The nanobody covered a surface of a Clostridium helix-turn-helix domain protein where a hydrophobic patch, formed by helices and a pair of phenylalanines, lies beside the N-terminus, a glutamate-bearing loop and the acidic C-terminal tail.

Target sequence: MQYGLKIKLKRIEKGYTQKKLAQELSVTVSTIQNYEAEKREPKIETMKKLSKILGISVQDLFFSDEE

Starting nanobody: QVQLQESGGGLVQAGGSLRLSCAASGNISSLFGVGWYRQAPGKERELVASIYRTGSTWYADSVKGRFTISRDNAKNTVYLQMNSLKPEDTAVYYCAAKPRTTPEQLYRPGAGRLYWGQGTQVTVSS

A model of the two together, with the target as the first chain:
């Protein structure tokens, strides 16, 4: 499962630190670290916010059939 | 490896209802998520609804308010209740499962790939 890597790569592409992304989502830095490591799964409201901030659809970020 | 079997498709008049079922091998509560795709003739496959291990749900705008995705962990089954059906809902409907991966598998080729059912035809007549 690669949504954690997609979050990390899109965050870096946008020039966000984990701290800045955490501030935008109103979560802790530890929570962002856990999303990127796939140790914690975001709820739908957080998925929607990530989609908007990172410029990638919920489908492409979380439920795609990518090779 | 997860195996999926869809059922519940058929012919229905516009305004009618159908309930699709997706029976999974293994424990569906351990998957990252399960979703329903559809593919109409000449169109690309599109995700219409998904349900995640957290219990959260997502719906495409074209079906929001008419379709409801749910799961029954005891039966290892995910359902798509389709109400107020329209001719444009005519498609083959596919169940798809997204497994969870361990941190060691995050970078392996094919990690996070979907497992697909065989599909079930839904035809909505006017």
């Amino acid at each position: 499962m690669q949504y954690g890597l997609k979050i990390k790569l899109k965050r870096i592409e946008k020039g966000y630190t984990q701290k800045k992304l955490a501030q935008e989502l109103s979560v802790t830095v530890s929570t962002i670290q856990n999303y990127e490591a796939e140790k914690r799964e975001p709820k739908i409201e957080t998925m929607k916010k990530l989609s908007k901030i990172l410029g990638i659809s919920v489908q492409d970020l979380f439920f795609s059939d990518e090779e | 490896q997860v195996q999926l079997q869809e059922s519940g498709g058929g012919l229905v008049q516009a305004g009618g209802s159908l309930r699709l079922s997706c029976a999974a091998s293994g424990n569906i509560s351990s998957l990252f998520g399960v979703g329903w795709y559809r593919q109409a003739p000449g169109k690309e496959r599109e995700l219409v609804a998904s349900i995640y291990r957290t219990g959260s749900t997502w719906y495409a705008d074209s079906v929001k308010g008419r379709f409801t995705i749910s799961r029954d962990n005891a039966k290892n089954t995910v359902y798509l209740q389709m109400n107020s059906l329209k001719p444009e809902d005519t498609a083959v409907y596919y169940c798809a499962a997204k497994p969870r991966t361990t941190p060691e598998q995050l970078y392996r080729p094919g990690a996070g790939r979907l497992y697909w059912g065989q599909g079930t035809q839904v035809t909505v007549s006017s």

All structures and binding effects here came from computer models, and none was measured. Numbering is sequential along each chain rather than by an antibody scheme. Each design was built on and compared with the best so far, called the reference.

At the start, the binder's Tyr37, Leu47, Tyr52, Lys98 and Leu114 surrounded target Phe63. Its Arg53 and Arg100 paired with target Glu41, and its Arg113 with target Asp65.

The first design, S56K/K98G/T101M, was predicted to bind far worse and could not be placed reliably on the target. Binder Ser56 had hydrogen-bonded to the backbone of target Ile44, Lys98 had rested against target Phe62 and Phe63, and Thr101 had hydrogen-bonded to target Glu38. Any of the three mutations could have been responsible.

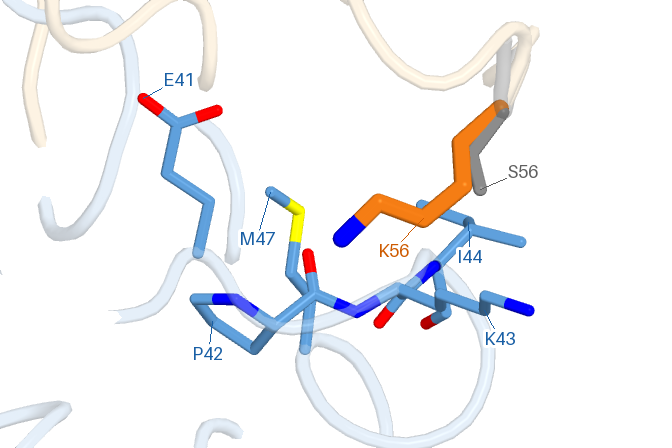
S56K overlaid on the earlier pose near target Pro42, Lys43 and Ile44, with the old side chain gray, the new one orange and target residues blue. Throughout, dashed lines are the polar contacts of just the one model drawn; only those that persist from model to model count as bonds in the text.

With G33A/T101A/E104R, computed binding went up, and this became the reference. In CDR1, Ala33 reached target Phe63, which glycine had only grazed, plausibly filling a small gap. In CDR3, Ala101 traded the hydrogen bond to target Glu38 for contact with target Gln2. Position 104 made no lasting contact either way, though a positive charge might suit this acidic surface.

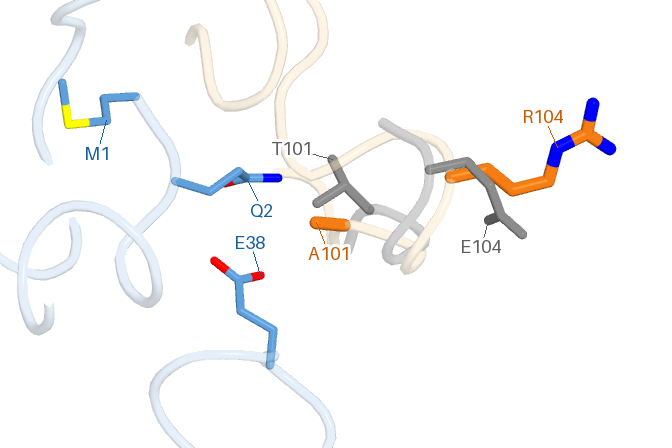
T101A and E104R with target Met1, Gln2 and Glu38.

A33G/Y52F/L106I/R113K was predicted to weaken binding. Binder Phe52 added contact with target Phe63, but Gly33 largely gave it up. Ile106 lost leucine's hold on target Gln2, Ala37 and Glu38, and Lys113 lost arginine's salt bridges to target Asp65 and Glu67. These CDR3 losses may have outweighed the gain.

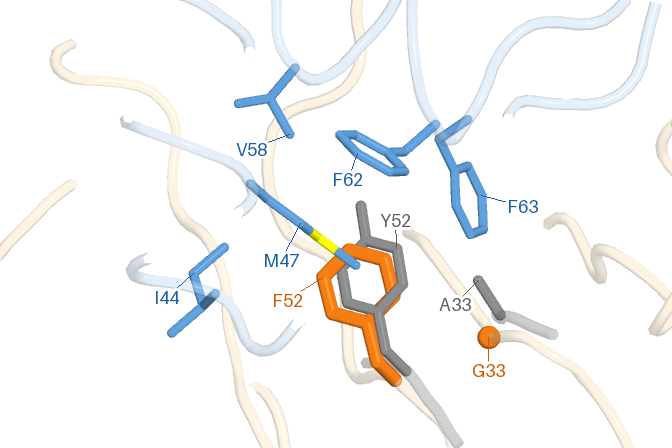
Y52F and A33G beside target Met47, Phe62 and Phe63.

Predicted affinity rose with T54N/S56Y/W58Y in CDR2, which became the reference. Asn54 left target Glu41 to hydrogen-bond to the target's Pro42 backbone and touch its Ile44. Tyr56 gave up serine's hydrogen bond but spread over target Ile44, Lys48 and Val58, while Tyr58 sat against target Gln59, away from tryptophan's former partners Ile44 and Val58. The three seemed to redistribute the work, with Tyr56 taking over the hydrophobic surface.

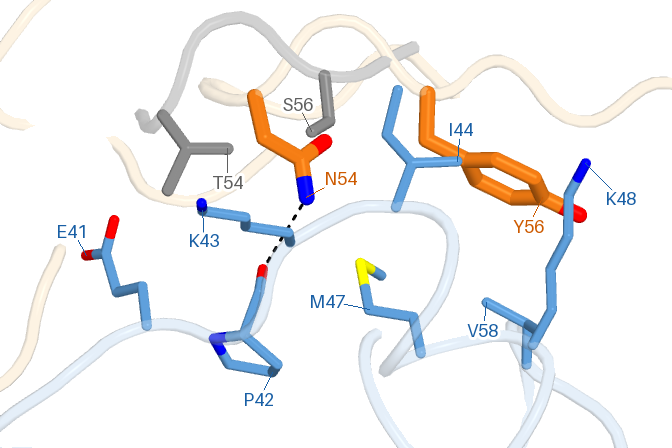
S56Y and T54N with target Pro42, Ile44, Lys48 and Val58.

A33F/A101M/Q105L was expected to be a much weaker binder, with no dependable binding mode. The two binder alanines had sat against target Phe63 and Glu38, so larger side chains may not have fitted. Binder Gln105 had only brushed target Gln2.

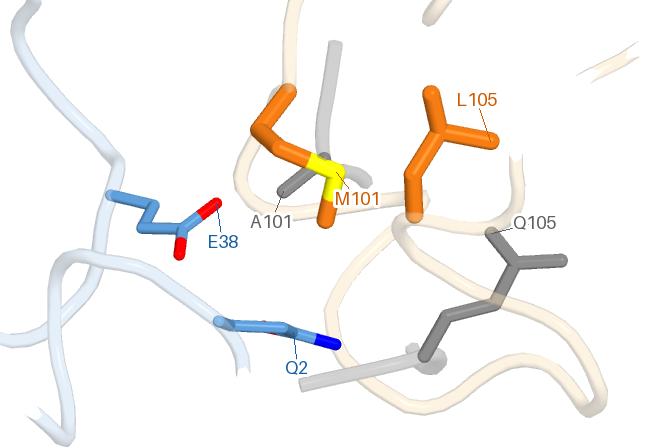
A101M and Q105L near target Gln2 and Glu38.

Computed binding went down with Y52L/P109G/A111S. Binder Leu52 kept target Met47 but lost tyrosine's contacts with Phe62 and Phe63, a possible cause. Ser111 formed a backbone hydrogen bond with target Gln2, where alanine had simply packed. Position 109 stayed off the target, although glycine could have loosened CDR3.

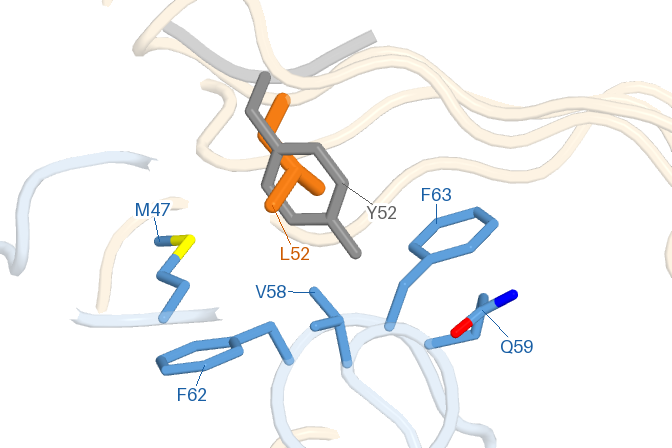
Y52L next to target Met47, Phe62 and Phe63.

For F32Y/Y58G/G112N, predicted affinity fell sharply. Binder Tyr32 kept phenylalanine's partners, target Tyr3, Glu41 and Phe62, and Asn112 gained contact with target Gln2. However, Gly58 left target Gln59 almost uncovered, and binder Arg113 lost its salt bridge to target Asp65. Burying the new hydroxyl at 32 might also have been costly.

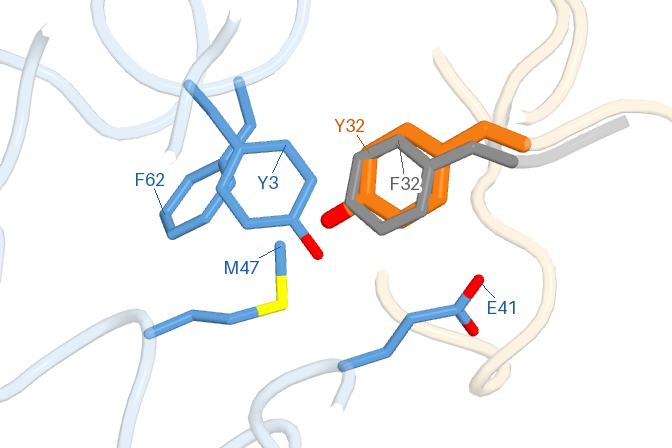
F32Y among target Tyr3, Glu41 and Phe62.

A96S/R108I/L114M was predicted to bind worse. Binder positions 96 and 108 had little or no target contact before or after. Met114 still lay along target Phe63, Ser64 and Asp65, but the backbone hydrogen bond to Asp65 disappeared, as did Arg113's salt bridge to it. A looser grip on the tail was the likeliest explanation.

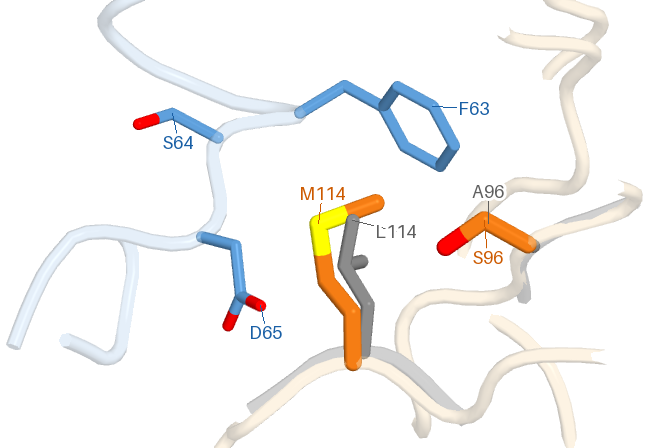
L114M and A96S with target Phe63, Ser64 and Asp65.

F32L/Y52G/Y56I/R113N was predicted to weaken binding greatly, and no trustworthy complex emerged. It removed three binder rings that had covered the target from Tyr3 and Phe62 across to Ile44 and Val58, along with the arginine that held the tail. That was too much at once to single out a cause.

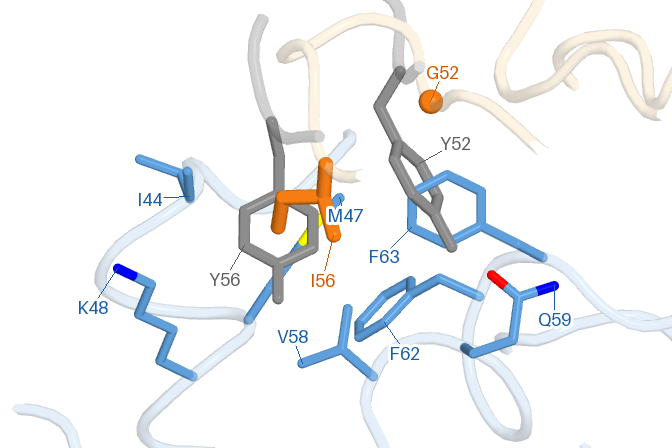
Y56I and Y52G near target Ile44, Met47, Val58 and Phe63.

With A33V/S50F/L106Q/G112Q, computed binding went far down and the docking became uncertain. Binder Ala33 and Ser50 had both touched target Phe63, so enlarging them may have crowded it. Binder Leu106 and Gly112 had made only glancing contacts around the target's N-terminus.

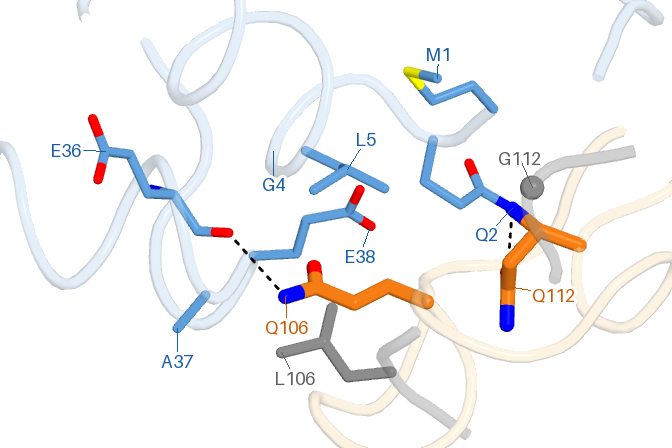
L106Q and G112Q near target Gln2, Ala37 and Glu38.

R100G/G112R/R113K/L114F was expected to be a weaker binder. Binder Arg112 gained a salt bridge to target Glu38, and Phe114 preserved leucine's contacts. But Gly100 lost the bridge to target Glu41, and Lys113, though still touching target Glu67, lost both bridges to the tail. One new charge pair apparently did not replace those removed.

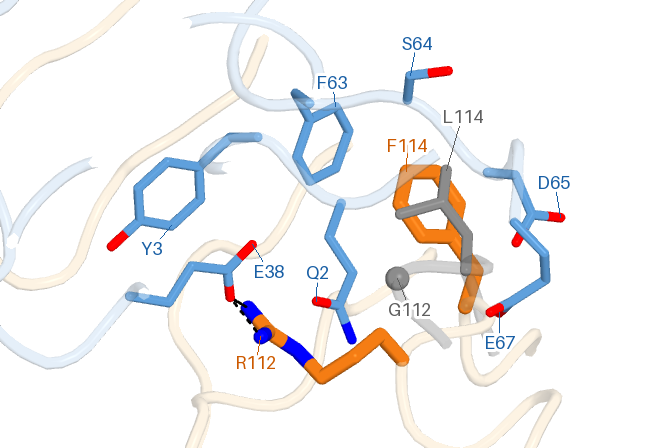
L114F and G112R with target Gln2, Glu38, Phe63 and Asp65.

F32L/P109G/A111S left predicted affinity about the same, so the reference stayed. Binder Leu32 retained target Tyr3 and Glu41 but not Phe62, Ser111 made a backbone hydrogen bond to target Gln2, and Gly109 stayed clear of the target. The ring at 32 appeared dispensable.

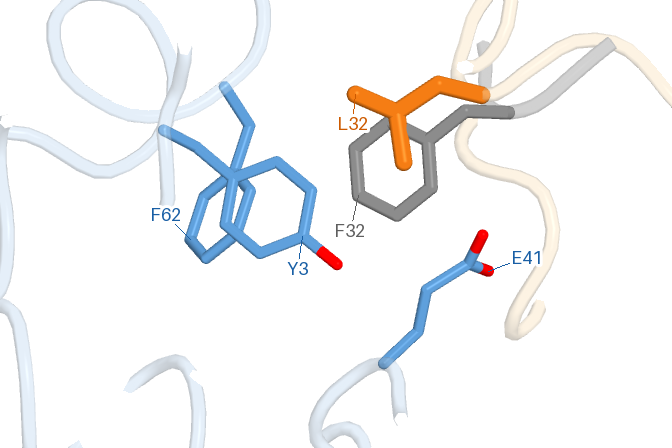
F32L beside target Tyr3, Glu41 and Phe62.

Computed binding held roughly steady with F32L/Q105M/A111S, which was not kept either. Here binder Leu32 reached all three of phenylalanine's partners, and Ser111 shifted from target Gln2 to a main-chain hydrogen bond with target Met1. Met105 gave up only a marginal contact with Gln2.

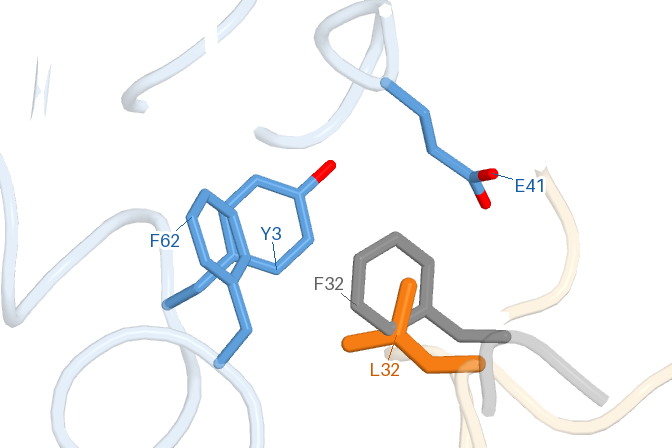
F32L with target Tyr3, Glu41 and Phe62.

F32L/A33G/Y52L/A111S was predicted to bind better and became the reference. Binder Leu32 matched the old contacts, and this time Leu52 held target Met47, Phe62 and Phe63 together, while Gly33 drew back from Phe63. Ser111 and Lys98 hydrogen-bonded to the backbones of target Met1 and Ser64, respectively, and the backbone of Pro99 to target Gln2, although binder Tyr37 lost contact with Phe63. Since A33G and Y52L had each appeared in designs with lower predicted affinity, the smaller side chains may have worked by repacking together.

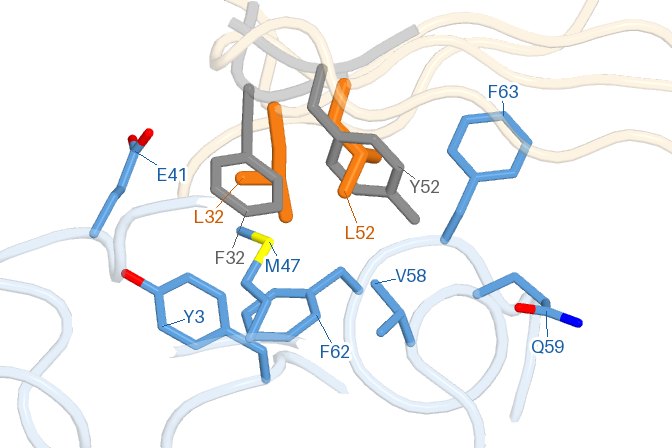
Y52L and F32L with target Tyr3, Met47, Phe62 and Phe63.

Predicted affinity fell steeply with L32F/Y58W/A101L. Each mutated binder residue kept its target partners: Tyr3, Glu41 and Phe62 for position 32, Gln59 for 58, and Gln2 for 101. Yet binder Leu52 lost target Phe62, and Lys98 lost its hydrogen bonds to target Met1 and Ser64. The added bulk may have disturbed the fit, though the contacts hardly explained so large a drop.

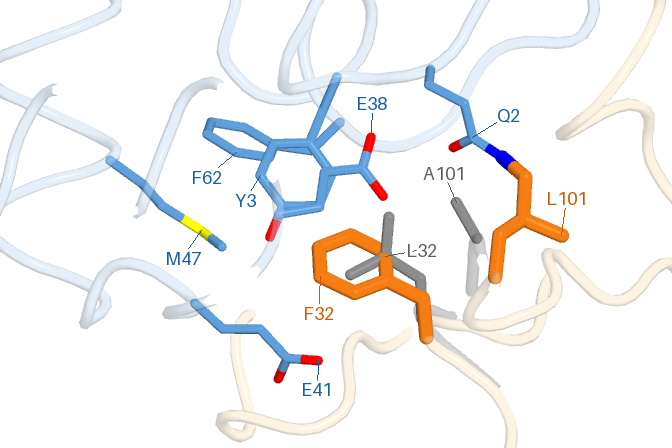
L32F and A101L near target Gln2, Tyr3, Glu38 and Phe62.

G33I/R53N/R113Y was expected to be a far weaker binder and yielded no reliable pose. It put a branched side chain close to target Phe63 and removed the binder arginines that had paired with target Glu41, Asp65 and Glu67. Both crowding and lost charge were plausible causes.

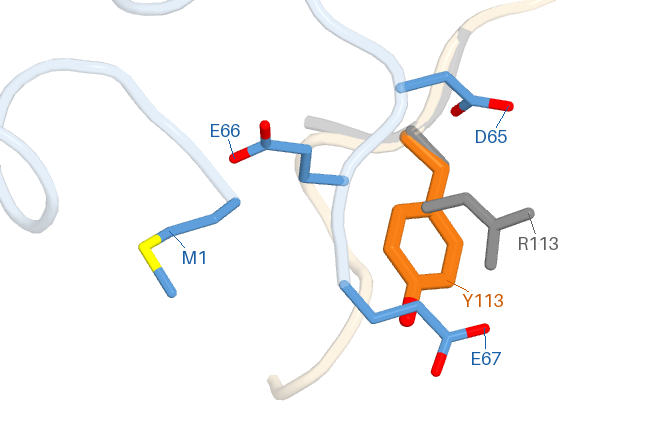
R113Y overlaid on the earlier pose near target Asp65, Glu66 and Glu67.

Computed binding dropped heavily with G33L/Y56G/Y58D/S111R, whose placement was unresolved. Binder position 33 again grew, and the tyrosines covering target Ile44, Val58 and Gln59 were gone. Binder Ser111 had bonded to target Met1 through its backbone, so arginine's effect there was unclear.

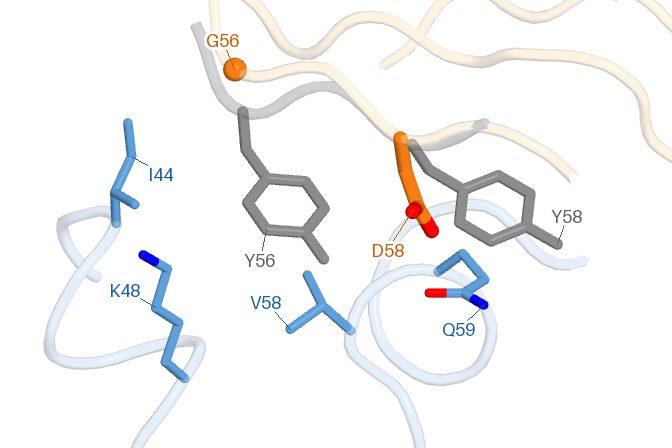
Y56G and Y58D overlaid on the earlier pose near target Ile44, Val58 and Gln59.

G35Y/L52F/Y58H was predicted to bind much worse. Binder Tyr35 packed against target Phe63, which glycine had scarcely reached, and hydrogen-bonded to its backbone. Phe52 added target Tyr3 to leucine's partners, and His58 kept target Gln59. Meanwhile, binder Leu47 lost target Phe63, and Asn54 lost target Ile44 and Met47, suggesting that the new rings displaced existing packing.

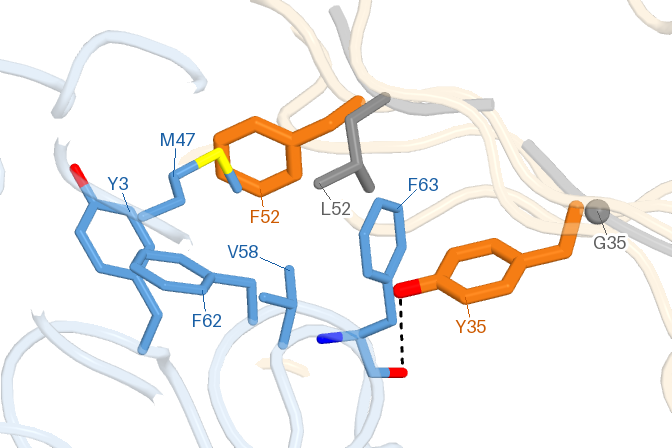
L52F and G35Y with target Tyr3, Met47, Phe62 and Phe63.

The best design overall was the one produced by F32L/A33G/Y52L/A111S. Relative to the start it carried F32L/Y52L/T54N/S56Y/W58Y/T101A/E104R/A111S, and it was predicted to bind far better, with a confidently modelled interface.

Final nanobody: QVQLQESGGGLVQAGGSLRLSCAASGNISSLLGVGWYRQAPGKERELVASILRNGYTYYADSVKGRFTISRDNAKNTVYLQMNSLKPEDTAVYYCAAKPRATPRQLYRPGSGRLYWGQGTQVTVSS

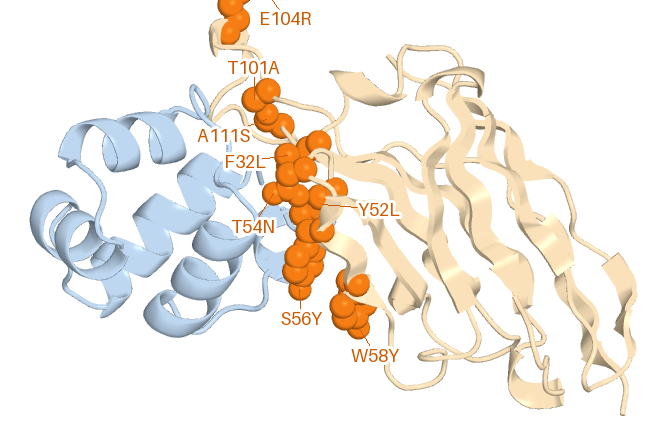
The whole final complex, with the target pale blue, the binder pale orange and side chains that differ from the start as orange spheres.

Because mutations always came in groups, the preferences at single positions remained inferences. The predictions favored a snug enclosure of target Phe62 and Phe63, built from binder leucines at 32, 47, 52 and 114, with Ser50 and Lys98 alongside. In CDR2 they favored Asn54 against the target's Pro42 backbone, Tyr56 over its Ile44 and Val58, and Tyr58 on its Gln59. The acidic rim was best met by binder arginines: 53 and 100 for target Glu41, and 113 for target Asp65 and Glu67, where lysine did not keep the salt bridges. Binder Leu106 and Tyr107 covered target Ala37, Glu38 and Leu5, while backbone hydrogen bonds held the target's N-terminus.

The changes to avoid were anything larger than alanine at binder position 33, methionine or leucine at 101, large rings at 35 or 50, and the loss of Tyr56, Tyr58 or the rim arginines. Each occurred only in designs predicted to bind worse.